# Side-chain requirements of a minibinder against SEC13

The target is protein transport protein SEC13.

Target sequence: MDHKIFHAHGIGVNSVSWAPSSQPGSLVSANAGGKEGGVRRFVTGGSDNLLRVWGWDQASLSYKVEGAPLQGHGDWVRDVAWSPTVLQKSYISSASQDKTVRIWTSSAASSPGQWESKVLQFEREVWRVSWSLSGNVLAVSGGDNKVSLWKENLRGEWECVKEIEE

Starting binder sequence: SLEIYREIEEVEKKMIIVFLRYASEYGDLEEAEKEAEKLANEFLNKFKKNDPEKYKIYKKNFKEFMKGIKKAAQ

Structure prediction before any mutation:
């Protein structure tokens, strides 16, 4: 990335979100917090405009960045959220100063560490993203003092289904 | 129950943020580790007297977690 790899997120890690665990009882994060039982992953987003996905590596007993940084945002990443859904796809959402949300997907059946994104455009900077408990609704809030709710249709397109005034 | 595990994840999230910001700002991984571990210790205090078995388990897990993060930063 740059000359100071450790500092790639070093000017500002703004948000972290855990991936759901594939083990029954995934909420035992103390046991899965980088040791045995299951592969723990998390995503970070920062003021270098990037997201990074980290996974526990048993061979080195450490977290390692999985693949290349997730590129696409044109300004600071303010918030990240990993969807609690444990289906065939993994979903990460990111909110950015660049007035977009990106929804990143990776298929468990395809190559690990490959992410593609779909972009949601907003009028103002986006501050927060949050998934419903089931992972099927994305809530987005930003500088317009509104919360919008988004769902994926059968064609894989994201649609705003409701707006709520703050 | 489920609530305690959510609390642990929030502590771990904060530990990552504090460690990475501090290590970046000052370039001292040992000091960054100390700052991040203060968060774990604050959480652990409620178990120290009341549930020593959970205190031991959670303390060990936070130590292993922090080792993994620190190693990734090296």
């Amino acid at each position: 990335m740059d000359h100071k790899i450790f500092h790639a997120h070093g000017i500002g890690v703004n948000s972290v979100s855990w991936a759901p665990s594939s083990q029954p009882g995934s909420l035992v994060s103390a046991n899965a917090g980088g040791k045995e039982g299951g592969v723990r992953r998390f995503v970070t987003g920062g003021s270098d405009n990037l997201l990074r996905v980290w996974g526990w590596d048993q061979a080195s007993l450490s977290y390692k960045v999985e693949g290349a940084p997730l590129q696409g945002h044109g300004d600071w990443v303010r918030d990240v959220a990993w969807s609690p859904t444990v289906l065939q796809k993994s979903y990460i959402s990111s909110a950015s100063q660049d007035k977009t949300v990106r929804i990143w997907t990776s298929s468990a059946a395809s190559s690990p560490g490959q992410w593609e994104s779909k972009v949601l455009q907003f009028e103002r900077e986006v501050w927060r993203v949050s998934w419903s408990l089931s992972g099927n609704v994305l809530a987005v809030s930003g500088g317009d003092n509104k919360v919008s709710l988004w769902k994926e249709n059968l064609r894989g397109e994201w649609e705003c289904v409701k707006e709520i005034e703050e | 129950s489920l609530e305690i595990y959510r609390e642990i994840e929030e502590v771990e999230k904060k530990m990552i943020i504090v460690f990475l910001r501090y290590a970046s700002e000052y370039g001292d991984l040992e000091e960054a580790e100390k700052e991040a571990e203060k968060l774990a210790n604050e959480f652990l205090n409620k178990f120290k007297k009341n549930d020593p078995e959970k205190y031991k388990i959670y303390k060990k897990n936070f130590k292993e977690f922090m080792k993994g993060i620190k190693k990734a930063a090296q």

All structures and binding outcomes here are computed predictions rather than measurements.

## 1. p.Leu20Phe

Carrying p.Leu20Phe, the binder is predicted to interact with the target far more strongly than the starting design does. In the binder's first helix, Leu20 packs against target Phe6 and Val13, whereas phenylalanine meets target Ala8 and Val13. Binder Tyr5 gains contact with target Pro24, while binder Arg21 loses its hydrogen bond to target Asn14. The broader ring plausibly fills this hydrophobic patch better, and the variant becomes the working design.

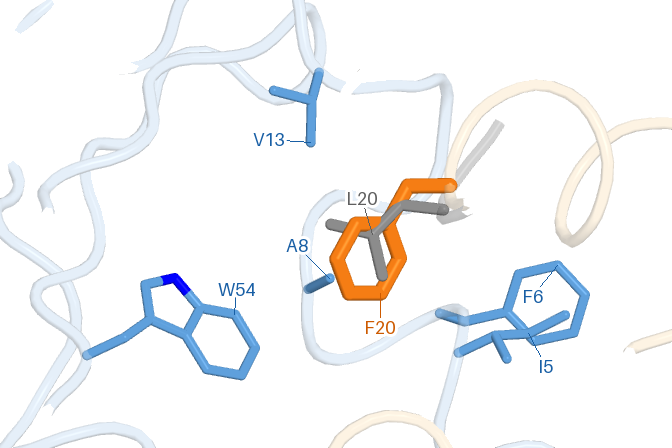
Close-up of p.Leu20Phe, with the old side chain gray, the new one orange, and target residues including Phe6, Ala8 and Val13 blue. Each close-up shows one of several predicted models, with close polar atoms joined by dashes; the description keeps to bonds found in a majority of the models.

## 2. p.Met15Val

Relative to the working design, p.Met15Val is expected to bind far worse and is discarded. Neither side chain at this first-helix position steadily touches the target. Binder Glu12 and Asn61 gain contacts with target Leu27 and Ser29, respectively, which do not explain the loss.

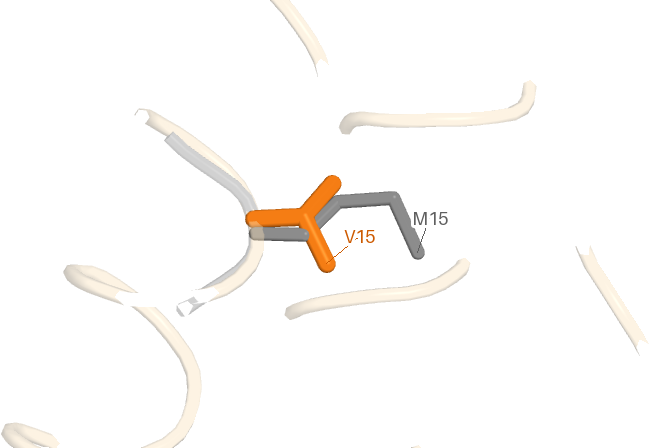
The site of p.Met15Val, with no target residue near enough to draw.

## 3. p.Ile8Ala

Modeling suggests that, upon p.Ile8Ala, the binder loses affinity. Ile8, in the first helix, rests against target Val28, but alanine has no steady partner, and binder Phe20 also loses contact with target Ala8. A methyl group is probably too short to preserve this packing, so isoleucine stays.

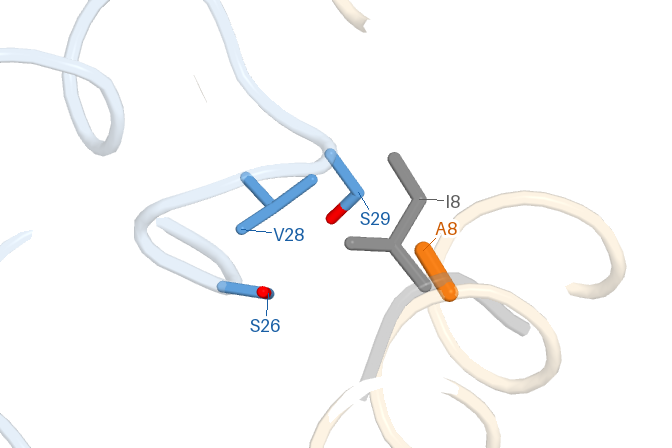
The p.Ile8Ala mutation beside target Ser26, Val28 and Ser29.

## 4. p.Ile16Met

With p.Ile16Met, the modeled interaction is far weaker than that of the working design. Ile16 packs from the first helix onto target Val16 and Phe42, whereas the methionine variant cannot be placed reliably and is dropped. A flexible, unbranched chain may fit this surface poorly despite being hydrophobic.

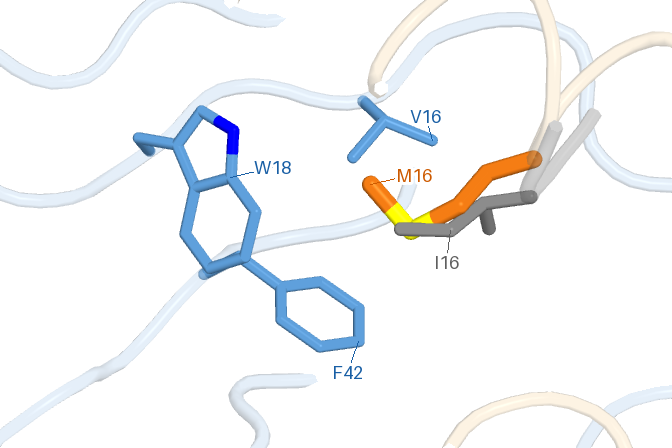
The p.Ile16Met mutation with target Val16, Trp18 and Phe42.

## 5. p.Gly68Tyr

The p.Gly68Tyr variant is predicted to bind far worse than the working design. Gly68, in the binder's third helix, forms a backbone-to-backbone hydrogen bond with target Tyr63. Tyrosine instead leans on target Trp56, and the binder shifts, separating its Phe65, Ile69 and Ala72 from target Tyr63, Phe42 and Trp54, respectively. The ring probably prevents the helix from approaching closely, and glycine is kept.

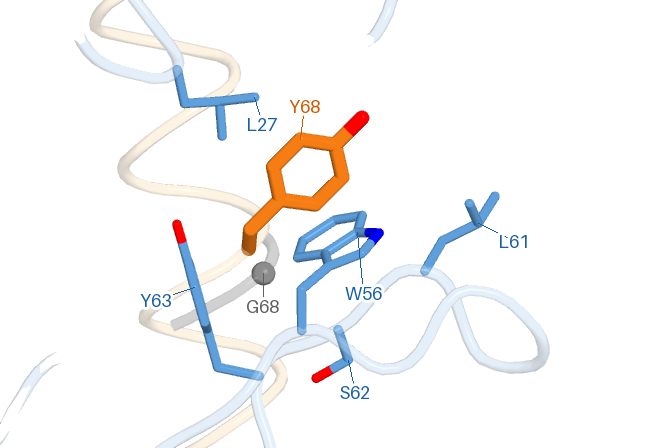
The p.Gly68Tyr mutation near target Trp56, Ser62 and Tyr63.

## 6. p.Ile16Trp

Upon p.Ile16Trp, the binder loses much of its computed affinity. No dependable arrangement replaces the packing of isoleucine on target Val16 and Phe42. The indole ring may be too bulky for this space, and the mutation is rejected.

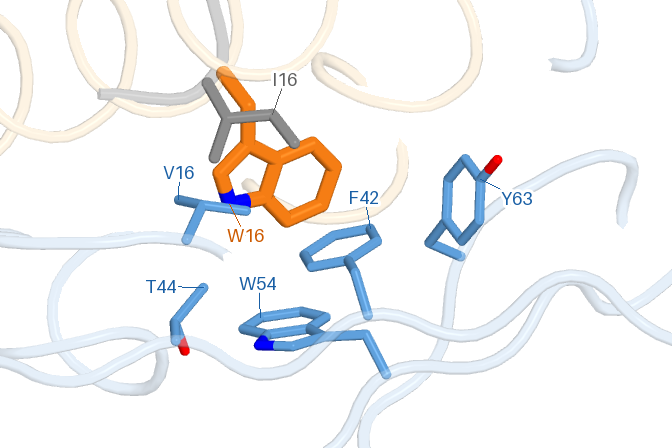
The p.Ile16Trp variant laid onto the earlier pose, with target Val16, Phe42 and Trp54.

## 7. p.Ile16Val

Carrying p.Ile16Val, the binder forms a far weaker predicted interaction than the working design. Valine keeps the branching of isoleucine but has one carbon less to offer target Val16 and Phe42, and the binder's placement becomes uncertain. Since smaller, larger and more flexible replacements all fare badly, the site appears to select for shape. Isoleucine remains.

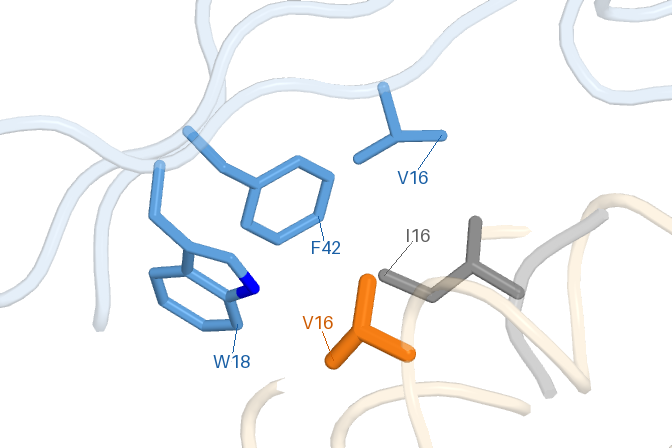
The p.Ile16Val mutation facing target Val16, Trp18 and Phe42.

## 8. p.Ile69Tyr

Relative to the working design, p.Ile69Tyr is expected to bind far worse and is set aside. Ile69, in the third helix, lies against target Phe42 and Tyr63, but the variant yields no trustworthy complex. A long ring with a polar tip may not fit between these aromatic residues.

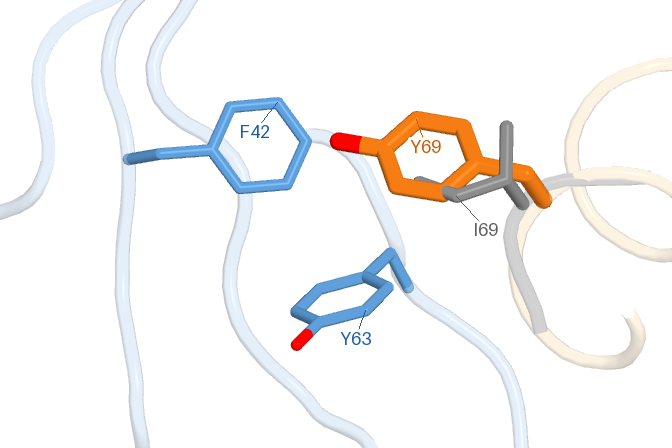
The p.Ile69Tyr variant superimposed on the earlier pose, with target Phe42 and Tyr63.

## 9. p.Lys13Asp

Modeling suggests a large loss of affinity upon p.Lys13Asp, which is not adopted. Lys13, in the first helix, lies along target Val16 and Trp18; with aspartate, the binding geometry is unresolved. A short, charged side chain is probably costly to bury against these nonpolar residues.

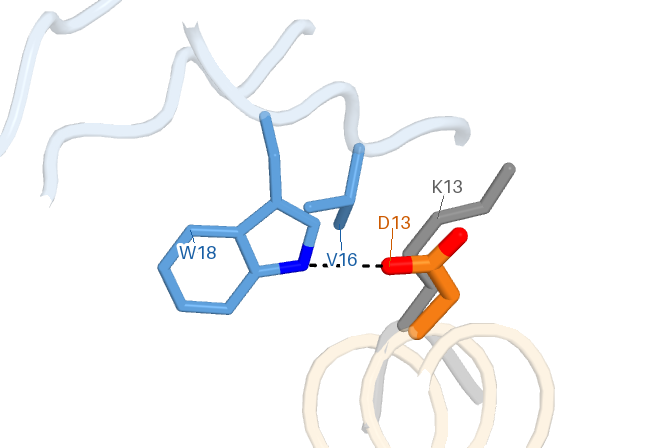
The p.Lys13Asp mutation beside target Val16 and Trp18.

## 10. p.Ala72Val

With p.Ala72Val, the predicted interaction is far weaker than that of the working design. Ala72, near the end of the third helix, nestles against target Trp54 and Tyr63, whereas the valine variant finds no convincing position. There seems to be little room for branching, so alanine stays.

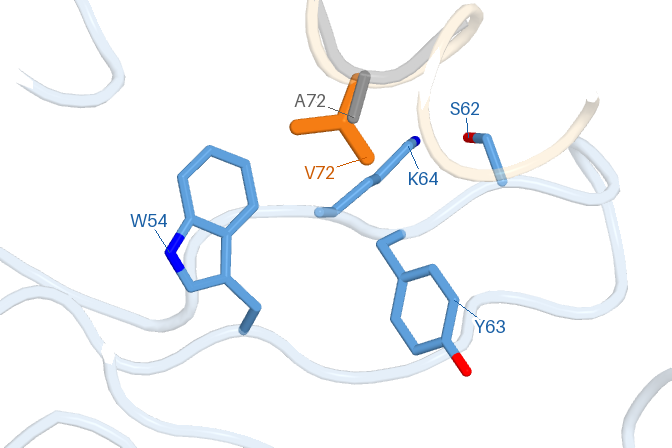
The p.Ala72Val variant overlaid on the earlier pose, with target Trp54, Ser62 and Tyr63.

## 11. p.Lys13Ala

The p.Lys13Ala variant is expected to bind about as well as the working design, which is left unchanged. Alanine keeps the contact with target Val16 but not Trp18. Binder Ile17 reaches target Ser15, while binder Ser24 loses its hydrogen bond to the backbone of target Gly10. The positive charge thus appears dispensable, suggesting that the loss in step 9 comes from introducing aspartate.

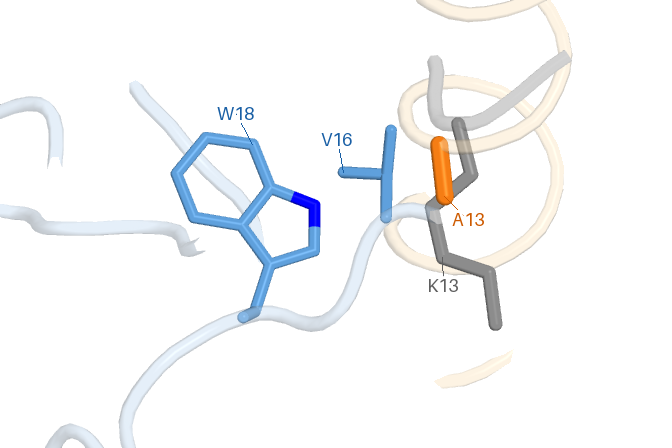
The p.Lys13Ala mutation beside target Val16 and Trp18.

## 12. p.Glu12Lys

Upon p.Glu12Lys, the binder roughly retains its modeled affinity. Glu12, in the first helix, touches target Trp18 and Val28 and hydrogen-bonds to target Ser26. Lysine keeps only the Trp18 contact, and binder Tyr5 leaves target Pro24. Packing by the aliphatic stem may matter more than charge in this pose. Glutamate is retained.

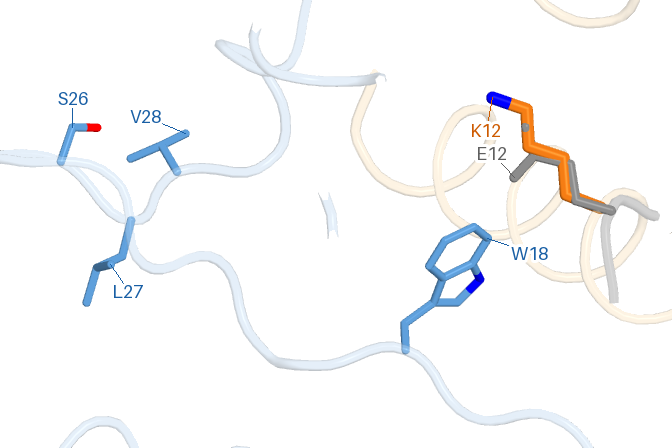
The p.Glu12Lys mutation with target Trp18, Ser26 and Val28.

## 13. p.Phe65Asn

Carrying p.Phe65Asn, the binder forms a predicted interaction that about matches that of the working design. Phe65, in the third helix, contacts target Trp18 and Tyr63; asparagine touches only Tyr63 but also hydrogen-bonds to it. The pose shifts, bringing binder Ile16 onto target Trp18 and drawing binder Tyr5 and Phe20 away from target Gly25 and Ala8. Gains and losses plausibly cancel, and phenylalanine stays.

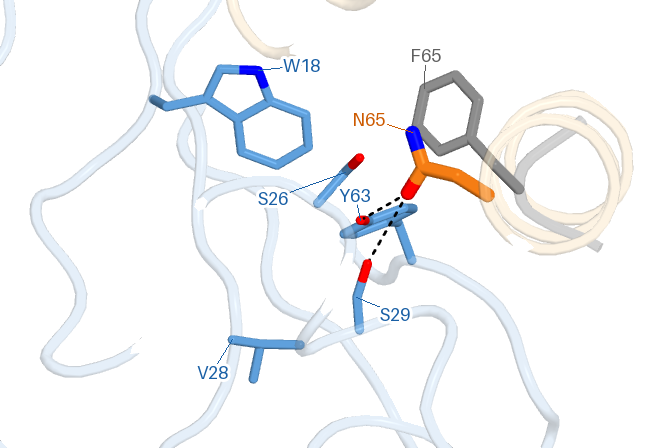
The p.Phe65Asn mutation near target Trp18, Val28 and Tyr63.

## 14. p.Asn61His

Relative to the working design, p.Asn61His is predicted to bind better. Asn61, in the third helix, touches target Val28 and hydrogen-bonds to its backbone. Histidine gives up that bond but covers both target Leu27 and Val28. Binder Tyr58 and Ile17 gain contacts with target Leu27 and Ser15, respectively, and binder Arg21 again hydrogen-bonds to target Asn14. Wider packing probably outweighs the lost bond, and the mutation is carried forward.

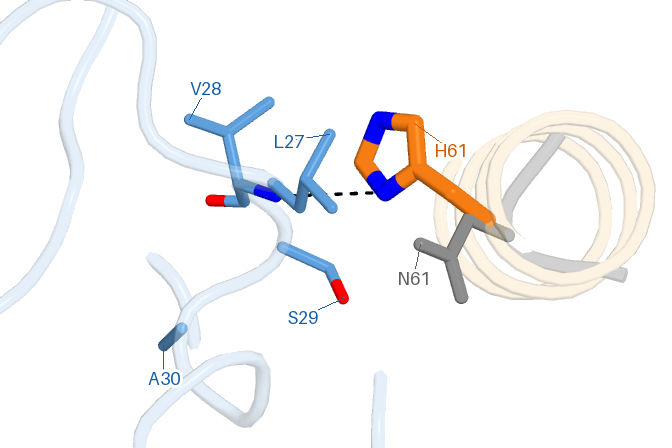
The p.Asn61His mutation with target Leu27, Val28, Ser29 and Ala30.

## 15. p.Met15Val

Modeling suggests that, upon p.Met15Val, the binder now gains affinity, and the mutation joins the working design. Position 15 still has no steady target partner, but the pose shifts and binder Glu12 forms a salt bridge with target Arg40. Binder Ile17 and His61 lose contact with target Ser15 and Leu27, respectively, and binder Ser24 loses its hydrogen bond to target Gly10. The effect is presumably indirect. Only His61 distinguishes this background from that of step 2, so a single difference elsewhere can reverse a mutation's predicted effect.

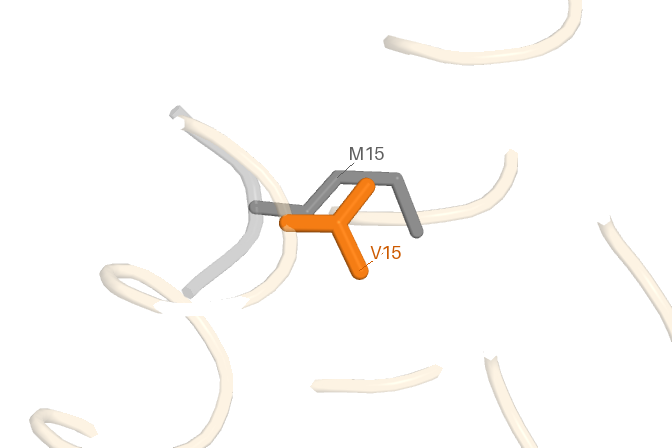
The site of p.Met15Val, with no target residue close enough to show.

## 16. p.Glu9Asp

With p.Glu9Asp, the computed interaction is weaker than that of the working design. Both side chains at this first-helix position touch target Trp18. Binder His61 regains contact with target Leu27, but the salt bridge between binder Glu12 and target Arg40 disappears. The shorter acid may disturb the geometry that supports this pair, and glutamate stays.

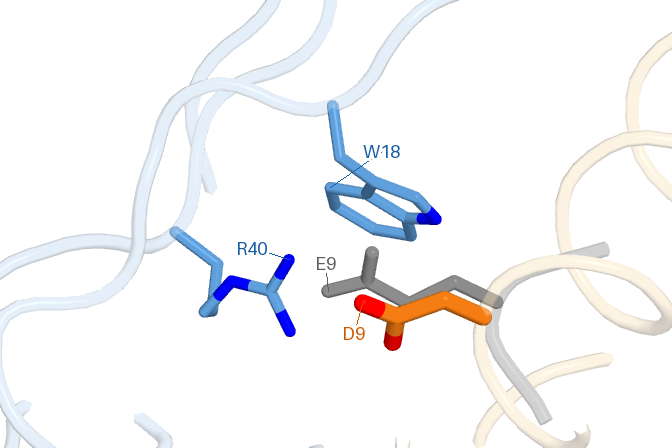
The p.Glu9Asp mutation beside target Trp18 and Arg40.

## 17. p.Ser24Glu

The p.Ser24Glu variant is expected to bind about as well as the working design and is not adopted. Ser24, in the first helix, sits against target Phe6 and Ile11, whereas glutamate only grazes target Phe6, Ala8, His9 and Ile11. Its charge may stay solvated beside this loop, adding and costing little.

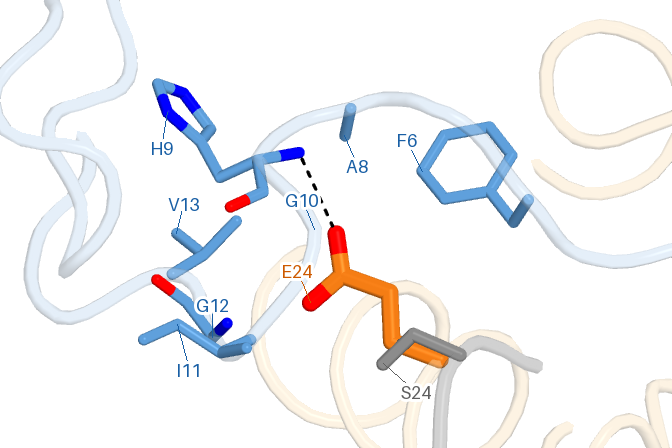
The p.Ser24Glu mutation near target Phe6, Ala8, His9 and Ile11.

## 18. p.Ala72His

Upon p.Ala72His, modeled affinity falls sharply. Binder Ala72 now rests on target Tyr63 and hydrogen-bonds through its backbone to target Ser62, but the histidine variant cannot be positioned with any certainty. As with valine, crowding is the likely cause, and alanine is kept.

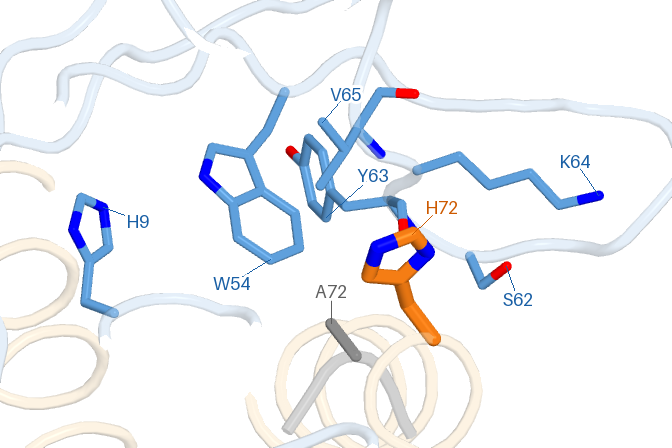
The p.Ala72His variant laid onto the earlier pose, with target Trp54, Ser62 and Tyr63.

## The final design and what the predictions favor

The best design combines p.Leu20Phe, p.Asn61His and p.Met15Val, and is predicted to bind far better than the starting design.

Final binder sequence: SLEIYREIEEVEKKVIIVFFRYASEYGDLEEAEKEAEKLANEFLNKFKKNDPEKYKIYKKHFKEFMKGIKKAAQ

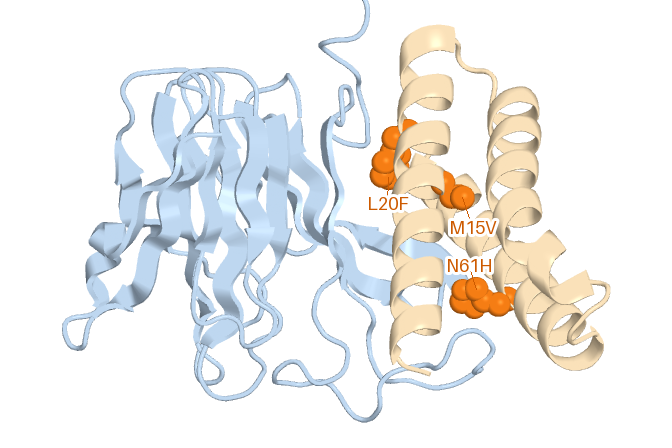
The whole final complex, with the target pale blue, the binder pale orange and the mutated side chains as orange spheres.

The predictions favor closely fitted hydrophobic packing from two binder helices. The first supplies Ile16 against target Val16 and Phe42, and an aromatic Phe20, which in the final pose meets target Val13, Phe42 and Trp54. The third supplies Ile69 against target Phe42 and Tyr63, with small residues at 68 and 72 that appear to permit close approach. Around this core, binder Glu12 pairs with target Arg40, binder Arg21 hydrogen-bonds to target Val13 and Asn14, and binder Lys71 to the backbone of target Ser60.

Elsewhere in the binder, the predictions prefer isoleucine to alanine at 8, glutamate to aspartate at 9, and histidine to asparagine at 61, with Val15 favored only once His61 is present. Positions 12, 13, 24 and 65 each tolerate a quite different side chain without gain. The changes to avoid are aspartate at 13, reshaping Ile16, and added bulk at 68, 69 or 72.